Interviewer: The target is a DUF1579 domain-containing protein from Sphingomonadales.

Its sequence: MDLTGFWTGTYWYFDHSQPVVPFLANLDDQGGSLSGSISEPDLHFGTGMRLEAILVGLREGRRVNFAKAYDGAGPFAHRVDYNGSLSDDGKVIKGSWYLSGYWGAFEMSRELLELEEPAEESVEATLAMEFELK

The starting minibinder: NVQEKQRKYARQFVEWARQGIAIYLANRGSPSAKDERFYLIYMIKAMMRKFRAQGLLEHRDQLKELLKQL

Structure prediction before any mutation:
Amino acid sequence: MDLTGFWTGTYWYFDHSQPVVPFLANLDDQGGSLSGSISEPDLHFGTGMRLEAILVGLREGRRVNFAKAYDGAGPFAHRVDYNGSLSDDGKVIKGSWYLSGYWGAFEMSRELLELEEPAEESVEATLAMEFELK
Amino acid sequence: NVQEKQRKYARQFVEWARQGIAIYLANRGSPSAKDERFYLIYMIKAMMRKFRAQGLLEHRDQLKELLKQL
């Protein structure tokens, strides 16, 4: 299943020692050879700045494995290994990440938004779009 | 305390989003504005989904209000 396109997601540490980080990934899938880029906010070192990384990996069936390598020097000049599984409909990837002594989880989905918990938003869209509650 | 850290981090992200929107609005006529708006929307939506899953509904709602400015 071709993974080419925009994916949005989050990653976090299992011990909750750091903030949850959202990200945007732009994937290119050439017969299972994955390449692309990841952009995420710099929640640690600078406000308003993006962290940019390259992505290189493999898709074999529903198994998705890639390395994220941040662009540049400094504390983010590390390779982070991601290991995940693609959902049956091909729209969600969930798994874990590892970086030398640290680990956590991640989840990402394609841009056309597969909401994990869509009920509240769906109800608002269906029943009372003009009665959107604050 | 894990819950206190999660709330602190959620406040920090809401502030990140608020600042990003202010910058976007100030530069609405720039060639990069469309890409910046796209990025902000997707970062905010990703975190709204995550905050809901974490039970951080106040912060999810604050992001929902911020999206109205985009």

Designer: All structures and outcomes here are model predictions, not laboratory measurements.

Interviewer: What does E36F, in the binder's helix 2, do?

Designer: The predicted effect is strongly negative. E36 forms a salt bridge with the target's R50, which phenylalanine cannot do. The variant cannot be placed reliably on the target, so blaming the lost charge is an inference.

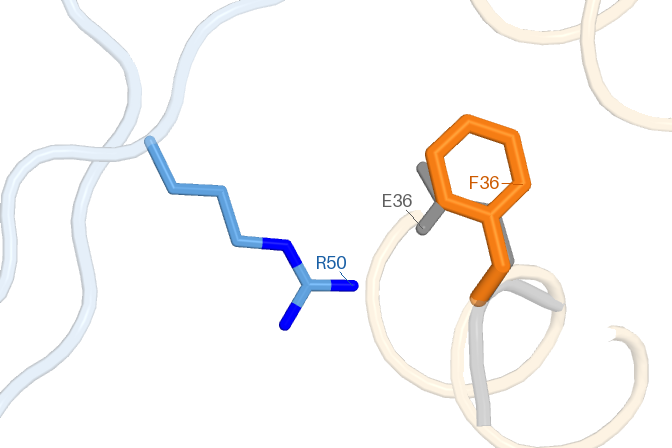
E36F beside target R50, overlaid on the earlier pose, with the old side chain gray, the new one orange and target residues blue. Throughout, dashed lines are the polar contacts of just the one model drawn; the text follows the consensus of the predictions, so the two can differ.

Interviewer: What about Y9S, in helix 1?

Designer: It has a large negative predicted effect. Y9 hydrogen-bonds to the backbone of target S17 and lies against S17, Q18 and P19. In a shifted pose, serine touches target P19 and bonds to the backbone of V20, but probably covers too little of this loop.

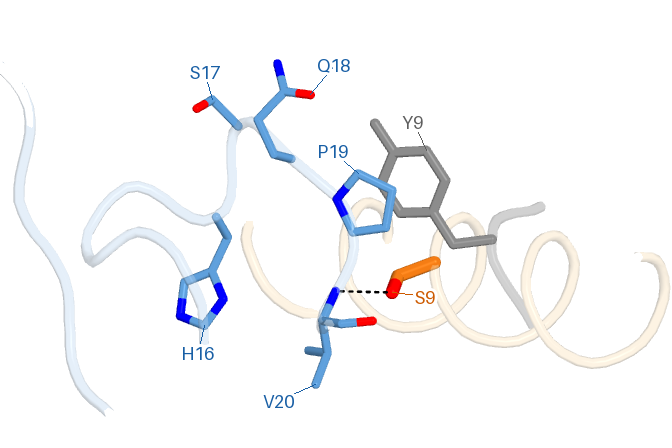
Y9S with target residues H16 through V20.

Interviewer: And K50Y, in helix 2?

Designer: The predicted effect is positive, making this the best design so far. Tyrosine keeps lysine's contacts with target W12 and V20 and adds T10, so a ring may suit this largely nonpolar patch. The binder also shifts, its W16 touching target G48 and hydrogen-bonding to that backbone, and its A46 meeting target G9.

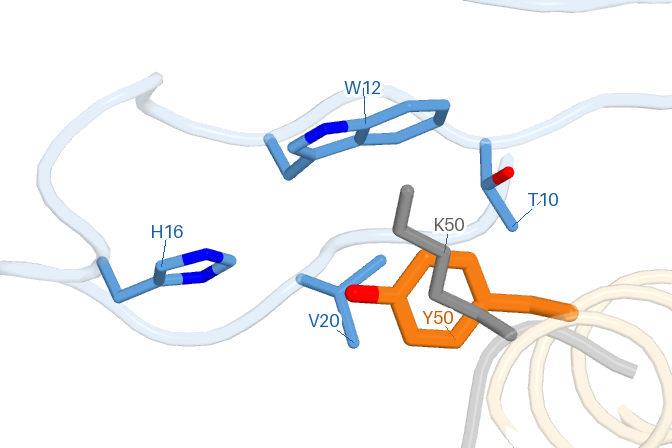
K50Y with target T10, W12, H16 and V20.

Interviewer: With K50Y carried forward, how does M43A in helix 2 fare?

Designer: Its predicted effect is sharply negative. Methionine spans target P22, F23 and L24, whereas alanine reaches only P22. The binder moves, and its W16, D35 and Y39 lose contacts, suggesting that the long hydrophobic side chain helps seat the whole interface.

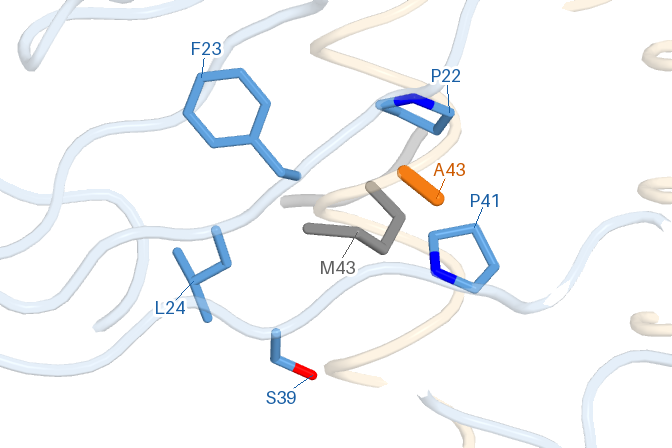
M43A with target P22, F23, L24, S39 and P41.

Interviewer: What happens with Y9V, in helix 1?

Designer: The prediction is strongly negative. No dependable pose emerges to compare with tyrosine's hold on target S17, Q18 and P19. Since serine and valine both fare badly, this position probably needs tyrosine's reach.

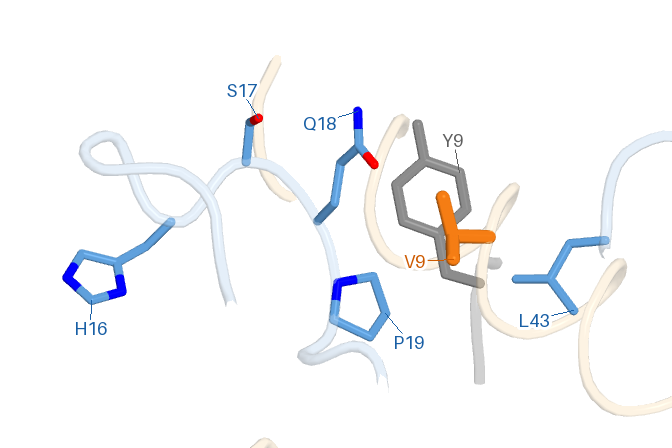
Y9V with target H16 through P19 and L43.

Interviewer: And L57E, in helix 3?

Designer: The predicted effect is neutral, so it is not kept. The pose changes, but neither leucine nor glutamate has a lasting contact with the target.

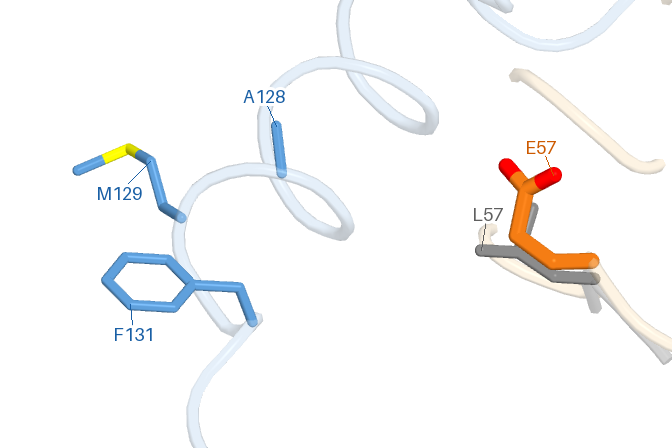
L57E with target A128, M129 and F131.

Interviewer: What does R49K do in helix 2?

Designer: A large negative effect is predicted. Lysine keeps the salt bridge to target E107 but loses arginine's hydrogen bond to S109. The binder shifts and sheds contacts at its W16, D35 and A46, which may matter more than the local loss.

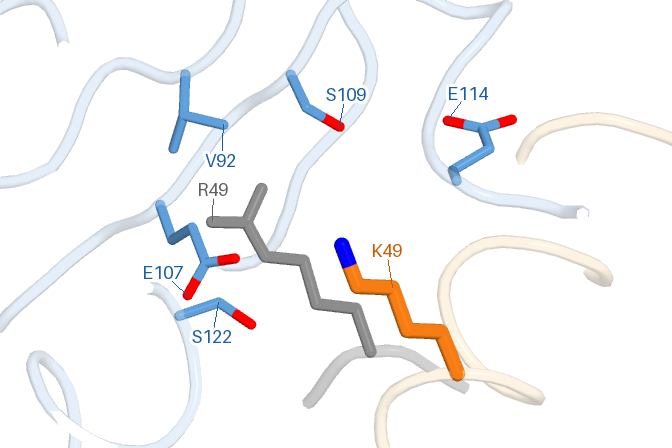
R49K with target residues including E107 and S109.

Interviewer: How about L57M, in helix 3?

Designer: This comes out neutral in the prediction and is left behind. The binder moves, but methionine, like leucine, finds no consistent partner on the target.

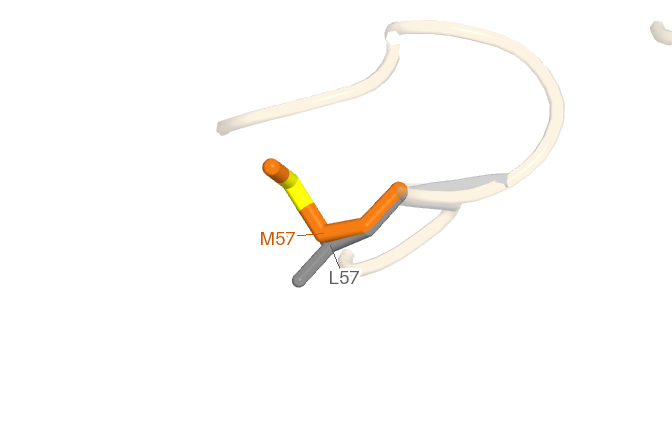
L57M with the old binder overlaid on the new pose and no target residue near enough to draw.

Interviewer: And D35E, in helix 2?

Designer: The predicted effect is negligible, so D35 stays. Both acids pair with target R50 despite a change of pose, suggesting that either length can deliver the charge.

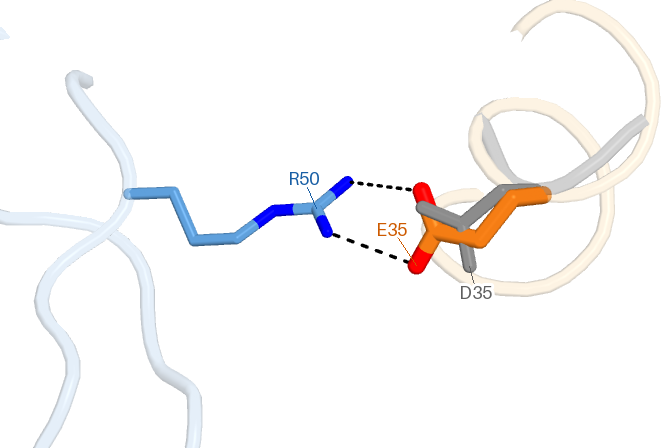
D35E beside target R50, with the old binder overlaid on the new pose.

Interviewer: What comes of M48A, in the same helix?

Designer: The predicted effect is negative. Neither residue touches the target consistently, so direct contacts don't explain it. The pose changes and the binder's W16 loses its hold on target G48, so methionine may support the interface indirectly.

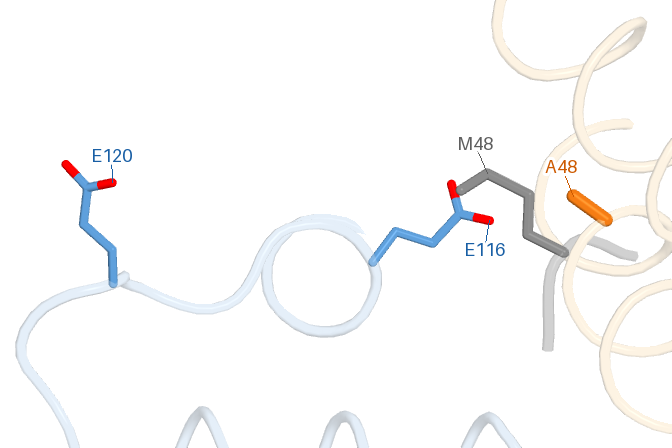
M48A with target E116 and E120.

Interviewer: And K5F, in helix 1?

Designer: The effect is predicted to be strongly negative. Lysine only grazes target H16 and S17, while phenylalanine settles against Q18 and P19. The repositioned binder gains contacts with target L24, T47 and M49, but its Y9 and W16 lose their hydrogen bonds to target S17 and G48, and its F13 leaves target P22. The new contacts apparently cannot replace the old.

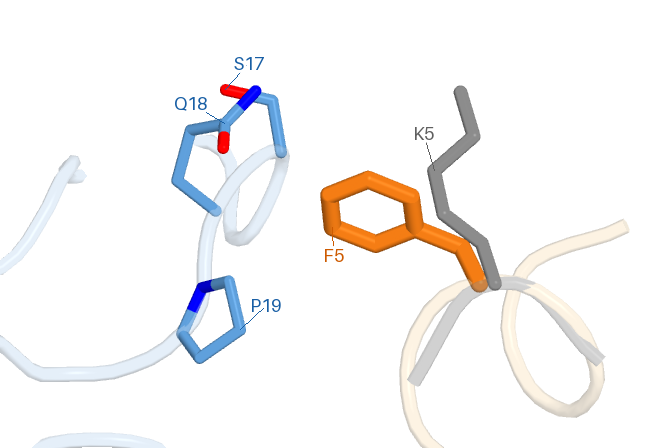
K5F with target S17, Q18 and P19, the old binder overlaid on the new pose.

Interviewer: What about L56F, in a binder loop?

Designer: The prediction is neutral, and L56 stays. Neither side chain engages the target steadily. A shift lets the binder's Q6 touch and hydrogen-bond to target H16, without evident benefit.

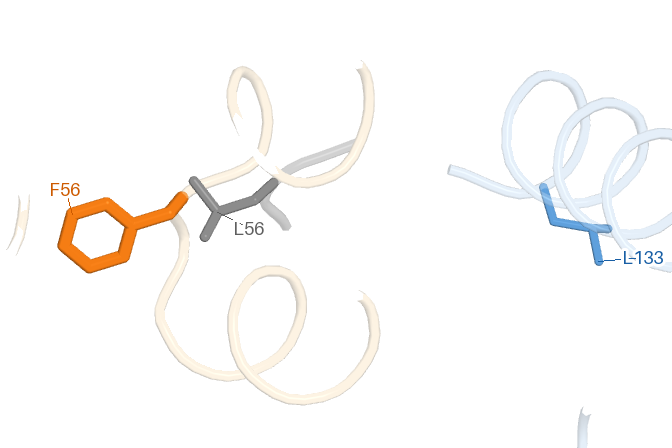
L56F with target L133.

Interviewer: How does Y42G, in helix 2, fare?

Designer: It has a positive predicted effect and joins K50Y in the best design so far. Tyrosine rests on target T8 and L24, while glycine just brushes T8. The binder resettles, and its R49 trades a hydrogen bond with target S109 for one with T8. Removing bulk may let the helix sit better against the target's strands, even though glycine usually destabilizes helices.

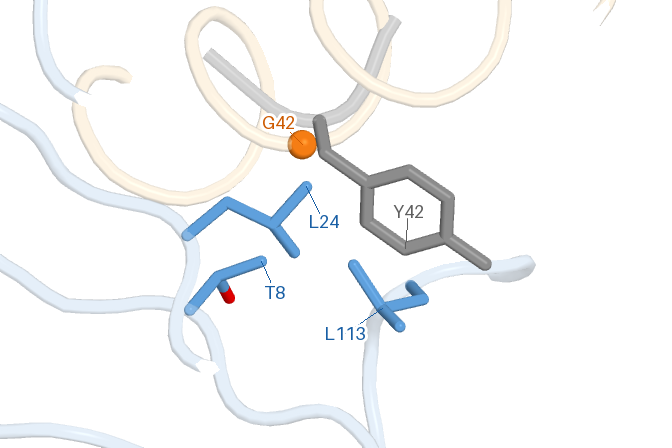
Y42G with target T8, L24 and L113.

Interviewer: On that background, what does R49L do in helix 2?

Designer: The predicted effect is neutral, and R49 stays. Arginine hydrogen-bonds to target T8 and pairs with E107, whereas leucine only skims E107 and L112. The backbone of binder G42 gains a hydrogen bond to target T8, perhaps compensating. Arginine thus seems dispensable here, and R49K's result may reflect its altered pose with Y42 still present.

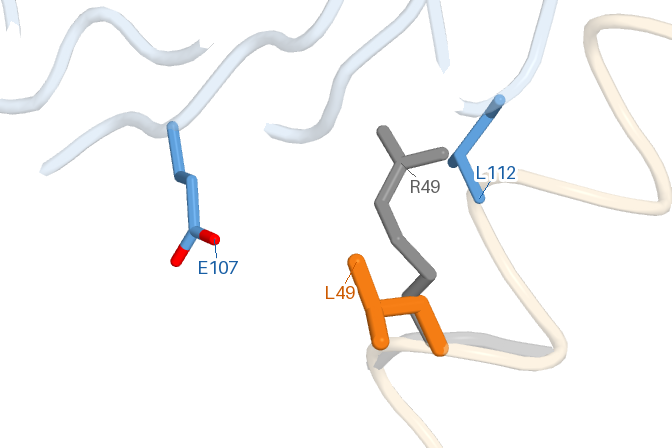
R49L with target E107 and L112, the old binder overlaid on the new pose.

Interviewer: And Q6R, in helix 1?

Designer: Essentially no effect is predicted, so it is not adopted. Glutamine's faint contact with target H16 disappears. The binder's R49 also loses its hydrogen bonds to target T8, which suggests they contribute little.

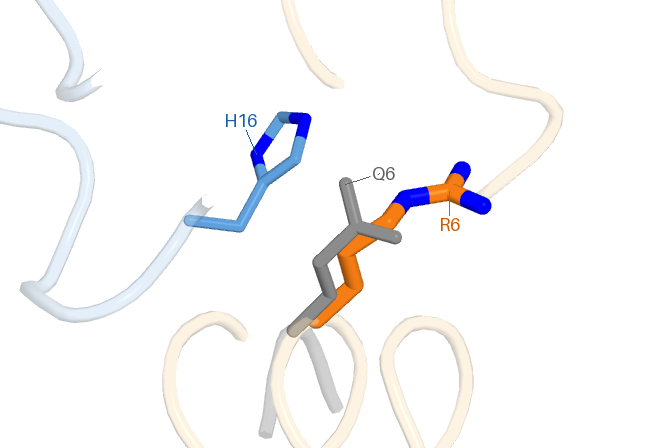
Q6R with target H16.

Interviewer: What happens with Y50F, in helix 2?

Designer: The predicted effect is neutral, leaving Y50 in place. Both rings lie against target W12 and V20, so the hydroxyl appears unnecessary.

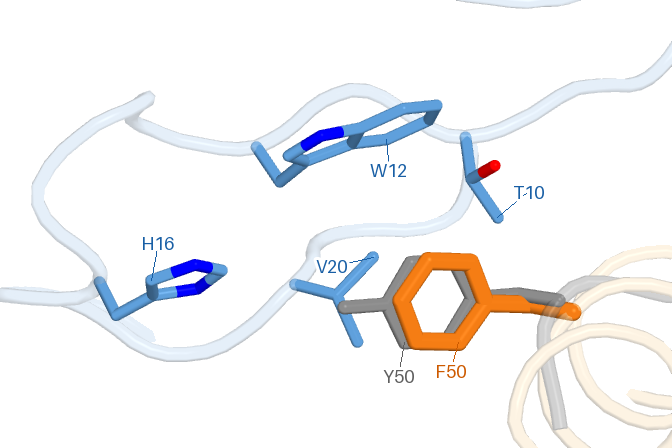
Y50F with target T10, W12, H16 and V20.

Interviewer: And V2I, in helix 1?

Designer: This trial is neutral in the prediction, and V2 stays. The pose moves, but both branched side chains lean on target H16, and the extra carbon adds no new partner.

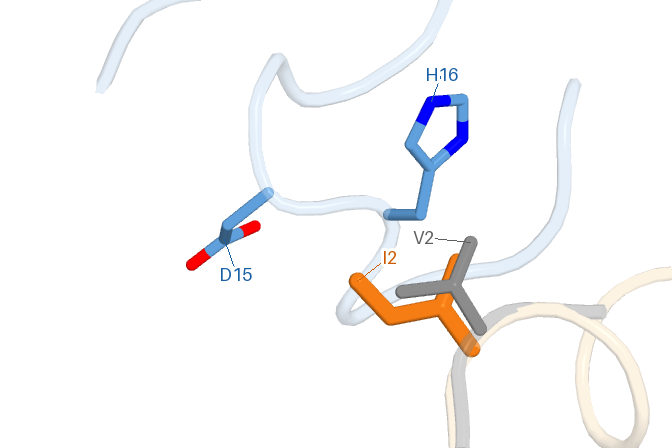
V2I with target D15 and H16, the old binder overlaid on the new pose.

Interviewer: Which design is best overall?

Designer: Y42G+K50Y, whose predicted effect relative to the start is strongly positive, with a confidently modelled interface.

Its sequence: NVQEKQRKYARQFVEWARQGIAIYLANRGSPSAKDERFYLIGMIKAMMRYFRAQGLLEHRDQLKELLKQL

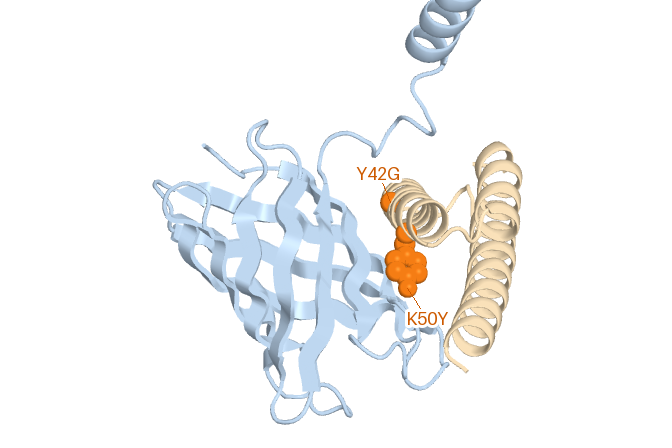
The final complex, with the target pale blue, the binder pale orange and the Y42G+K50Y substitutions as orange spheres.

Interviewer: What does this target want from a binder?

Designer: The predictions favor an interface carried by helices 1 and 2. They favor tyrosine at binder position 9 against the target's S17 to P19 loop, a long hydrophobic side chain like methionine at 43 across target P22 to L24, and an aromatic ring at 50 against target W12 and V20. Target R50 is met by acids: glutamate at binder position 36, and either acid at 35. At 42, glycine is preferred to tyrosine. The binder's F13, W16, F38, Y39 and M47 also line the modelled interface, though no substitution tests them.

The predictions argue against shrinking binder residues Y9, M43 or M48, and against phenylalanine at 5 or 36. Position 49 may depend on context: lysine is strongly disfavored alongside Y42, while leucine is tolerated alongside G42. The substitutions tried at 2, 6, 56 and 57 make little predicted difference.